# A nanobody against a YgjP-like metallopeptidase domain-containing protein

The surface covered by this nanobody is largely helical, with neighbouring strand and loop segments at its margins. It belongs to a YgjP-like metallopeptidase domain-containing protein from Oscillatoriales, of which the sequence below may represent one domain.

Target: MTTSKSPTDYQITIAQIPVQVIRKSIKNLHIGVYPPEGRVRVAAPLHFTDDNIRLAIISRLSWIKKHQAKFAAQPRQSPR

Starting nanobody: QVQLVESGGGLVQAGDSLRLSCAASGLTFSDYAMGWFRQAPGREREFVASIYGGGVIDYGTDSVKGRFAISRDNAKNTMYLQMNSLKPEDTAVYYCAAVRASGEGRYEGYWGQGTQVTVSS

Structure prediction before any mutation:
């Protein structure tokens, strides 16, 4: 996976977790974990370096893994 | 005021072991998640391992997990990386990092200057 410092929408991998990074005109970094697979998305302020985004993800790894495990524990059955 | 200083790098042969240290000053060490990253020339900085103040550990790949062991000594404000069964592909500058979340999506993070590890065949 190749990352560029210029793009506003790219993917990185941290601790074997694929993370979509979207750079936006915002003040604070936000991390979300989304159903059904537990896809991880980070909305990062425009001034964050790639390395600082990696650090922010590291600071929240436990939270990310907890939320991913919640989705993995949900039964996957035909709708009724 | 915050300083992270790596040490223990060097030139070794494949199959050898090295122990890296990261001495931290100017911060309340137990509040920070600590981590090791590495960067080979022309490549992106790669996550190797992290350890939290509560002792939770994460590794970048299964190959690293089987060969490397991260630890911390909060009394000495020092984090370690024990690297066993070194391979030429482990050659990189190894960087110490410290990070904590501070309220409302704010982060406080620091990097060391790095220590070179070179593994020859």
């Amino acid at each position: 996976m190749t990352t560029s410092k210029s793009p506003t929408d790219y993917q990185i991998t941290i601790a074997q977790i694929p993370v979509q990074v979207i750079r936006k005109s915002i003040k604070n970094l936000h991390i979300g974990v989304y159903p059904p697979e537990g896809r991880v998305r980070v909305a990062a302020p425009l001034h964050f370096t790639d390395d600082n985004i990696r650090l922010a993800i590291i600071s929240r790894l436990s939270w990310i893994k907890k939320h991913q495990a919640k989705f993995a524990a949900q039964p996957r059955q035909s709708p009724r | 005021q915050v300083q992270l200083v790596e040490s223990g790098g060097g030139l070794v042969q494949a199959g050898d072991s090295l122990r890296l240290s990261c001495a931290a000053s100017g911060l309340t060490f137990s509040d920070y998640a600590m981590g090791w990253f590495r960067q080979a020339p022309g490549r992106e900085r790669e996550f190797v391992a992290s350890i939290y103040g509560g002792g939770v550990i994460d590794y970048g790949t299964d190959s690293v997990k089987g060969r490397f062991a991260i630890s911390r000594d909060n009394a000495k404000n020092t984090m370690y990386l024990q690297m066993n069964s070194l391979k030429p592909e482990d050659t990189a500058v190894y960087y110490c990092a410290a990070v904590r979340a501070s309220g409302e999506g704010r982060y406080e993070g620091y990097w060391g200057q790095g220590t070179q590890v070179t593994v020859s065949s």

Numbering is sequential along each chain, without an antibody scheme. The target's helical face runs from D51 to K65, with hydrophobic L55 and I58 among charged and polar neighbours. The starting nanobody meets it with CDR2, CDR3 and several framework side chains. All structures and binding effects described here come from computation, and none from experiment.

Every swap is made in the nanobody, and each design is built on and compared with the incumbent, the best design up to that point.

## 1. A98->V

With A98->V, predicted affinity is much lower. The CDR3 alanine only grazes target L55, and the valine variant has no reliable bound arrangement. A branched side chain may disturb the base of the loop, although there are no contacts from which to confirm this.

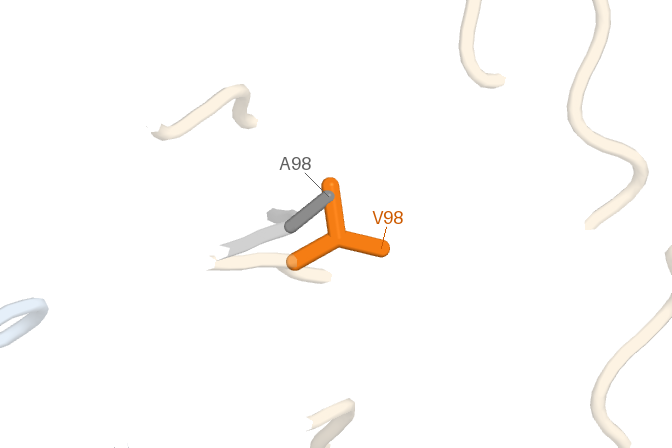
The A98->V site, with no target residue near enough to draw; close-ups show the old side chain in gray, the new in orange and target residues in blue. Only one of the repeated predictions is pictured each time, with dashes for its possible hydrogen bonds; only those that persist from model to model count as bonds in the text.

## 2. Y52->N

Y52->N is predicted to improve binding and becomes the incumbent. In CDR2, the tyrosine lies against target I58 and hydrogen-bonds to its backbone. Asparagine instead bonds to target S62, while the nanobody's V99 gains contact with I58. The smaller residue plausibly lets the helix settle closer to CDR3.

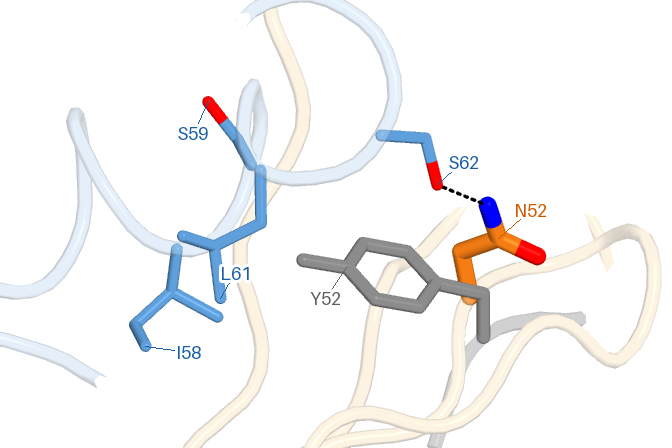
Y52->N with target I58, S59, L61 and S62.

## 3. D31->N

The predicted effect of D31->N is neutral, and the swap is not kept. Neither side chain at this CDR1 position makes lasting contact with the target, so the charge probably matters little. The contact between nanobody V99 and target I58 disappears without evident cost.

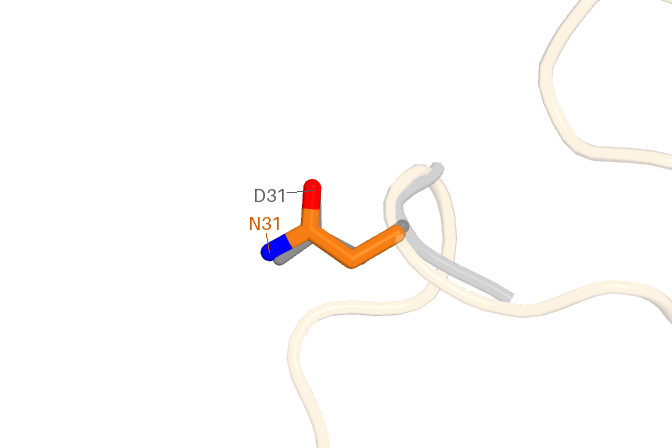
The D31->N site, with no target residue within drawing range.

## 4. N52->A + E104->M

N52->A + E104->M leaves predicted affinity about the same, so the incumbent stands. Alanine gives up the hydrogen bond to target S62. In CDR3, the backbone bond from position 104 to target N28 is reduced to a glancing contact, and framework F37 loses target L55.

Unless the swaps offset each other, neither hydrogen bond is essential. The benefit of Y52->N may therefore owe more to removing the bulky ring than to bonding with S62.

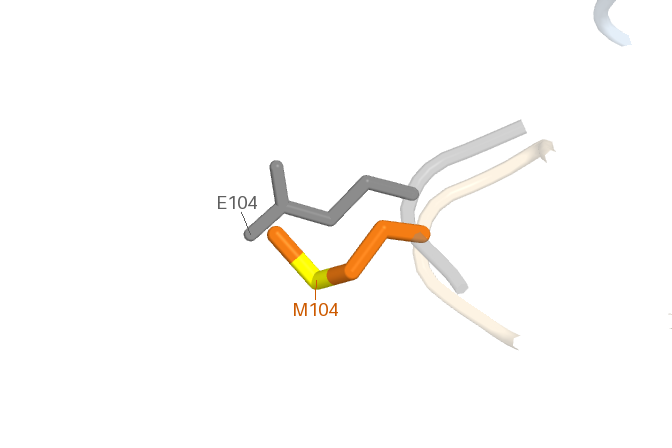
The E104->M site, with no target residue close enough to appear.

## 5. A97->I + Y107->H

The modelled interface improves with A97->I + Y107->H, and both CDR3 swaps are carried forward. Isoleucine rests against target L55, which alanine scarcely reaches, adding hydrophobic contact. The tyrosine at 107 spans target L29, A56, S59 and R60, whereas histidine sits against target N52, L55 and A56 and hydrogen-bonds to the backbone of that asparagine.

The gain comes despite the loss of two framework interactions, F37 with target L55 and the salt bridge from E44 to target R54. This design alone cannot divide the credit between the swaps.

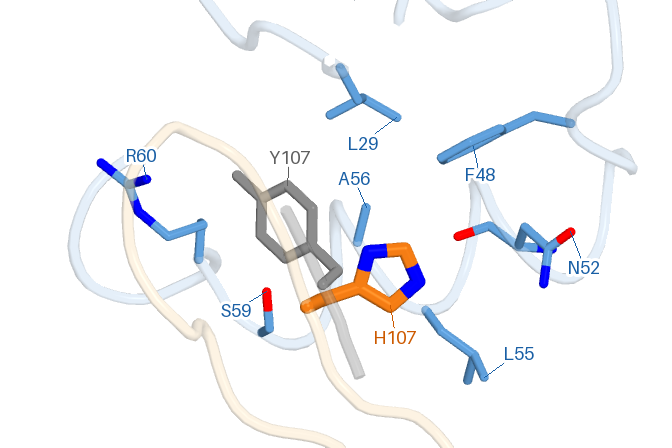
Y107->H with target L29, F48, N52, L55, A56, S59 and R60.

## 6. G109->P

G109->P is predicted to impair binding severely. The CDR3 glycine lies at the fringe of target L55, and with proline the complex cannot be modelled with confidence. Proline adds bulk and restricts the backbone, either of which could prevent the loop from fitting against the helix.

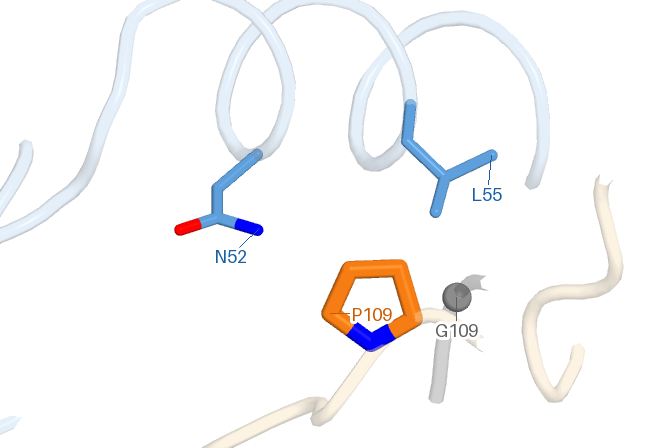
G109->P with target N52 and L55.

## 7. D58->N

For D58->N, the predicted effect is strongly negative. This CDR2 aspartate contacts target A15 and L61 and forms a salt bridge with target K65. Asparagine is almost the same size but uncharged, and its variant yields no dependable binding mode. The comparison suggests that the charge pair anchors this end of the interface.

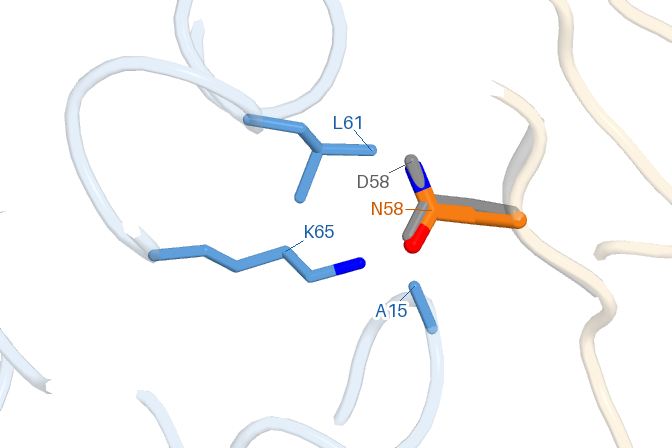
D58->N, laid onto the earlier design's pose, with target A15, L61 and K65.

## 8. R100->E

Predicted affinity is far lower after R100->E. Both residues merely brush target S59, so direct contacts do not explain the result. Elsewhere in CDR3, however, H107 loses its contact with target L55 and its hydrogen bond to the backbone of target N52. The charge reversal may act indirectly by altering the shape of the loop.

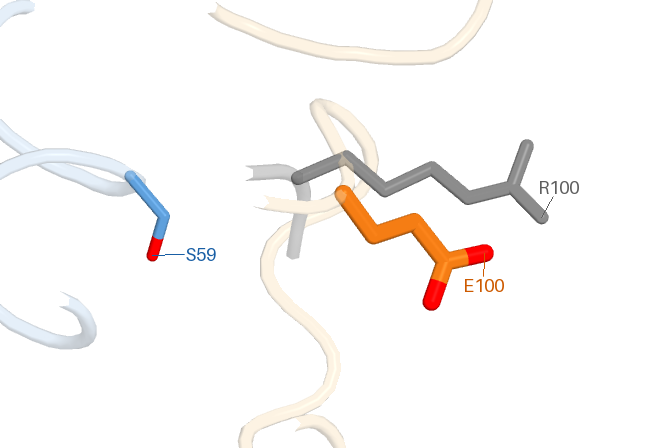
R100->E beside target S59.

## 9. V56->L

V56->L makes no appreciable difference to predicted binding and is set aside. The longer CDR2 side chain makes firm contact with target S62, which valine only skims, and the backbone of nanobody S102 gains a hydrogen bond to target R60. Additional contacts need not help, and a small polar serine probably offers leucine little hydrophobic surface to bury.

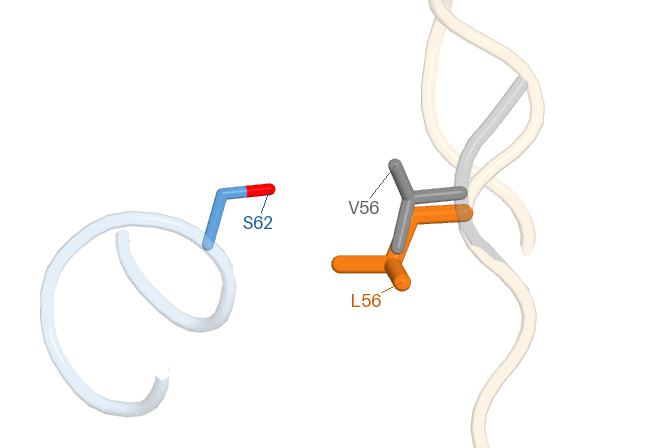
V56->L beside target S62.

## 10. G105->L

Predicted affinity is higher with G105->L, which joins the incumbent. Glycine makes only marginal contact with target L29, whereas leucine extends from CDR3 onto target N28 and H30. The backbone of nanobody E104 also gains a hydrogen bond to target R60. Leucine appears to cover a patch beside the helix, where the histidine ring offers a flat surface, and replacing glycine may also steady the loop.

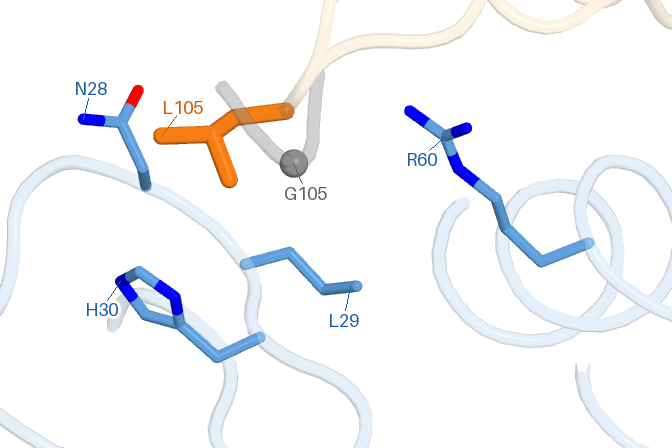
G105->L with target N28, L29, H30 and R60.

## 11. H107->Y

Restoring tyrosine through H107->Y has a negative predicted effect. In the incumbent, histidine now makes two hydrogen bonds to target N52, one of them to its backbone. Tyrosine retains the backbone bond and the contacts with target L55 and A56, but replaces the second bond with simple contact. Nanobody D58 also loses target A15. The compact imidazole seems better matched to the polar groups here, and it is retained.

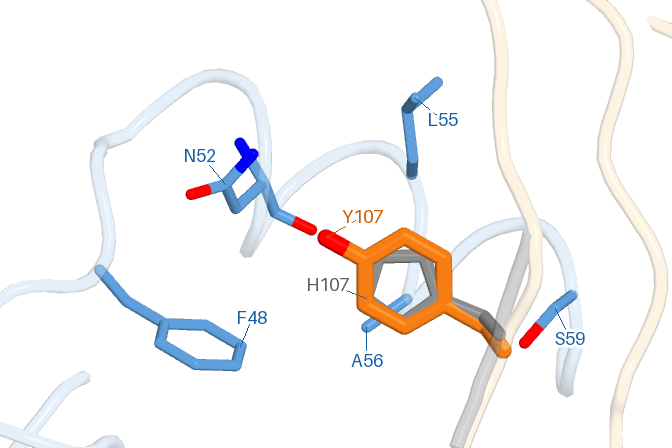
H107->Y with target F48, N52, L55, A56 and S59.

## 12. V56->I

The modelled interface is essentially unchanged by V56->I, so valine stays. Both side chains lie just within reach of target K65, and no other contact changes. Together with the leucine variant, this suggests a peripheral position that tolerates modest changes in aliphatic size.

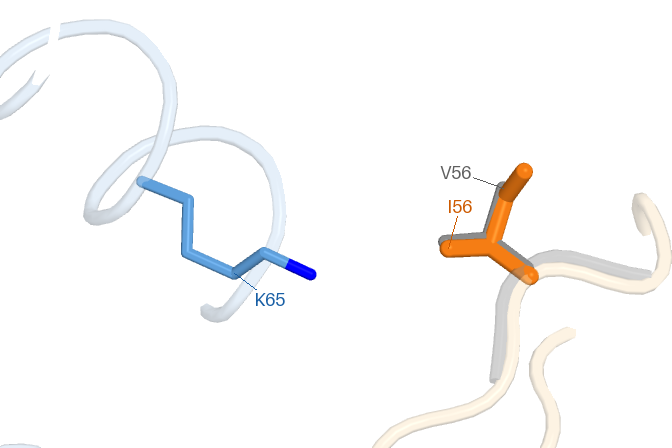
V56->I beside target K65.

## 13. G109->I

With G109->I, the modelled interface deteriorates sharply. Isoleucine does make close contact with target L55, but the nanobody shifts on the helix. Framework F37 leaves target I14, R54 and I58 for D51 and L55, while framework F47 picks up target R54.

Since proline is also strongly disfavoured, position 109 probably needs the small size or backbone freedom of glycine. The new hydrophobic contact does not compensate for the displacement.

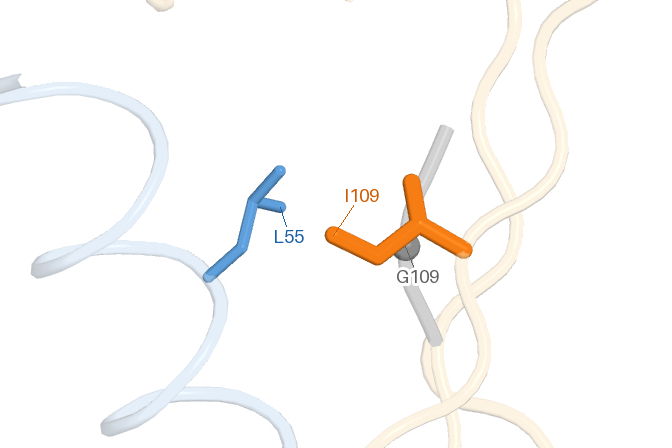
G109->I beside target L55.

## 14. I97->A + A101->P

The pair I97->A + A101->P is predicted to impair binding and is discarded. Isoleucine engages target L55 and I58, while alanine retains only a faint contact with L55. Further along CDR3, A101 skims target S59 and R60, and proline skims S59 alone. The backbone hydrogen bond from nanobody G103 to target R60 is also lost. Reduced hydrophobic contact or a changed loop shape could account for the decline.

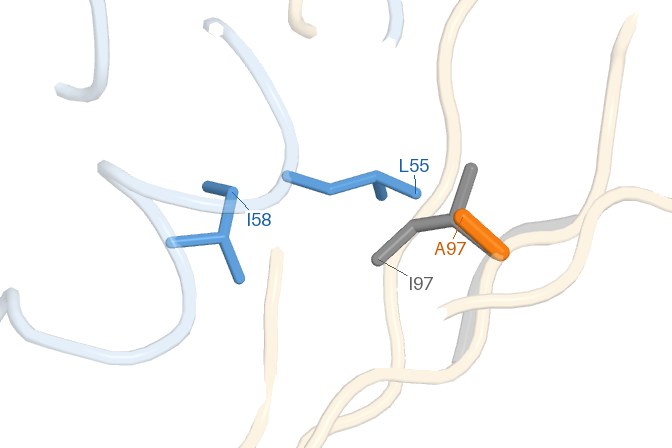
I97->A with target L55 and I58.

## 15. V56->I + H107->Y

Predicted affinity is lower for V56->I + H107->Y. Position 56 remains peripheral, trading a light touch on target K65 for one on S62. Tyrosine contacts target F48, N52, L55 and A56, but again keeps only the backbone hydrogen bond to that asparagine. The single swaps point to H107->Y as the cause, since it lowers predicted affinity alone and V56->I does not.

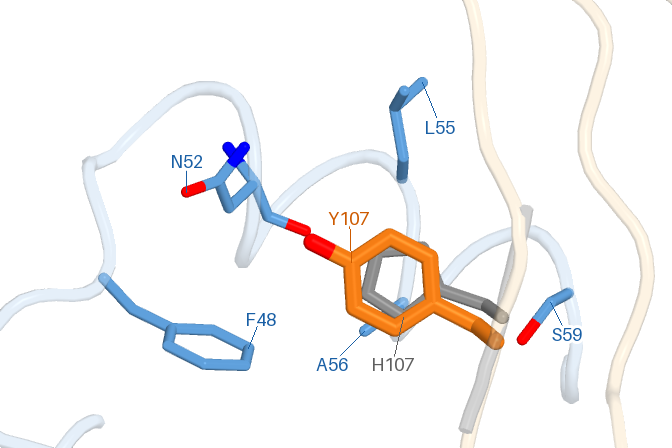
H107->Y with target F48, N52, L55, A56 and S59.

## 16. I97->A

On its own, I97->A causes the modelled interface to deteriorate. Alanine again loses target I58 and scarcely reaches L55, and framework F37 loses target I14. This isolates a contribution from the isoleucine, most likely the filling of space against two hydrophobic helix residues. Both swaps from design 5 thus prove useful in the incumbent when reversed individually.

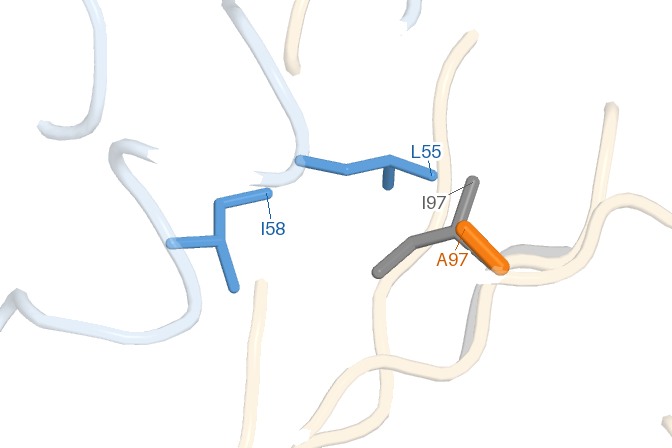
I97->A with target L55 and I58.

## 17. A101->P

A101->P has no clear effect on predicted affinity and is not adopted. Proline leans against target R60, where alanine only grazes S59 and R60. This part of CDR3 apparently accommodates a constrained backbone, unlike position 109. The decline in design 14 is therefore best attributed to I97->A.

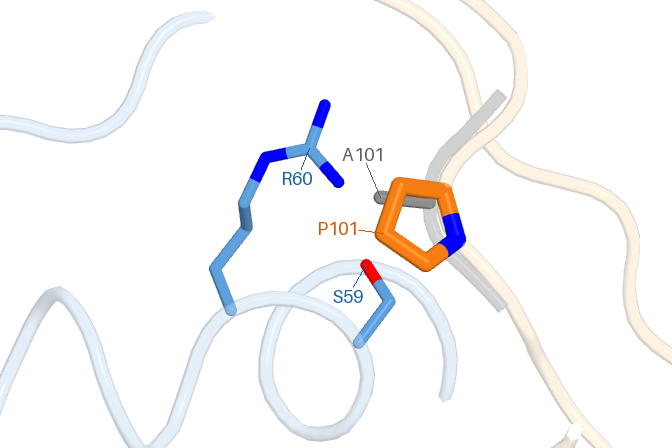
A101->P with target S59 and R60.

## 18. H107->F

The predicted effect of H107->F is negative, and histidine remains. Phenylalanine lies against target F48, N52, L55 and A56, but its side chain cannot hydrogen-bond, and both bonds to the target asparagine vanish. As with tyrosine, broader aromatic contact appears insufficient to replace histidine's polar interactions.

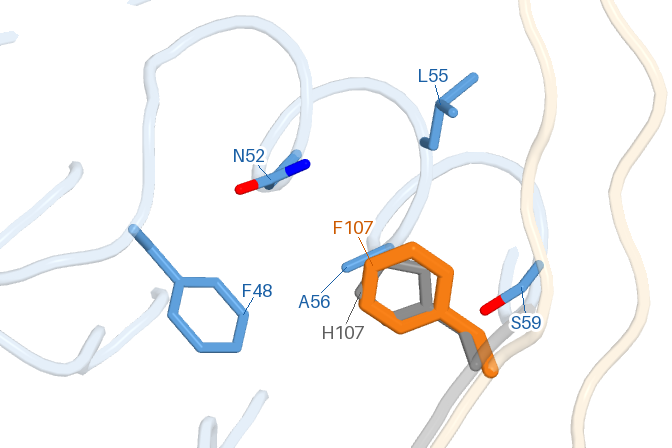
H107->F with target F48, N52, L55, A56 and S59.

## What the target asks of a binder

The best design overall is design 10, which carries Y52->N + A97->I + G105->L + Y107->H. Its predicted affinity is far higher than that of the starting nanobody, and its interface is modelled with confidence.

Final nanobody: QVQLVESGGGLVQAGDSLRLSCAASGLTFSDYAMGWFRQAPGREREFVASINGGGVIDYGTDSVKGRFAISRDNAKNTMYLQMNSLKPEDTAVYYCIAVRASGELRHEGYWGQGTQVTVSS

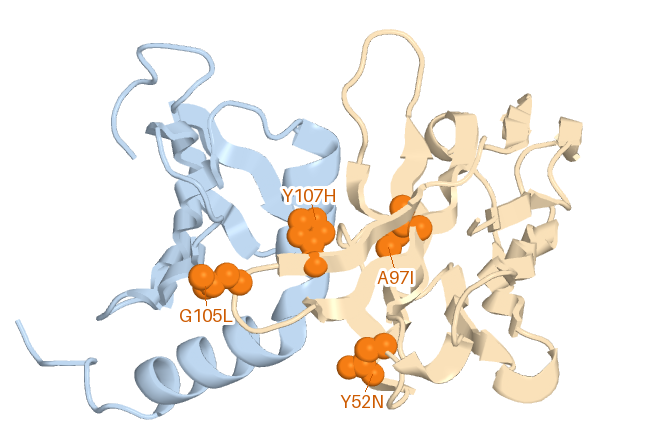
The whole final complex, with the target in pale blue, the nanobody in pale orange and side chains that differ from the start as orange spheres.

The predictions favour a hydrophobic core around target L55 and I58. Nanobody I97 and V99 contact both, while framework F37 and F47 cover target I14 and I58, and W111 covers target D51 and L55. Of these positions only 97 is varied, and there isoleucine is preferred to alanine. Beside the helix, leucine at 105 is favoured over glycine for covering target N28 and H30.

Around this core, the predictions favour well-matched polar partners: histidine at 107 for target N52, and a negative charge at 58 for target K65. The final model also pairs framework E44 and R45 with target R54 and D51, respectively, and bonds the CDR3 backbone at G103 and E104 to target R60. Nanobody position 52 seems to need a side chain smaller than tyrosine, while the swaps tried at 31, 56 and 101 matter little.

The changes to avoid, on these predictions, are a larger aromatic ring at 107, loss of the charge at 58, and disturbance of the CDR3 residues that appear to support the fit. A98, R100 and G109 hardly contact the target, yet every replacement tried at those positions greatly lowers predicted affinity.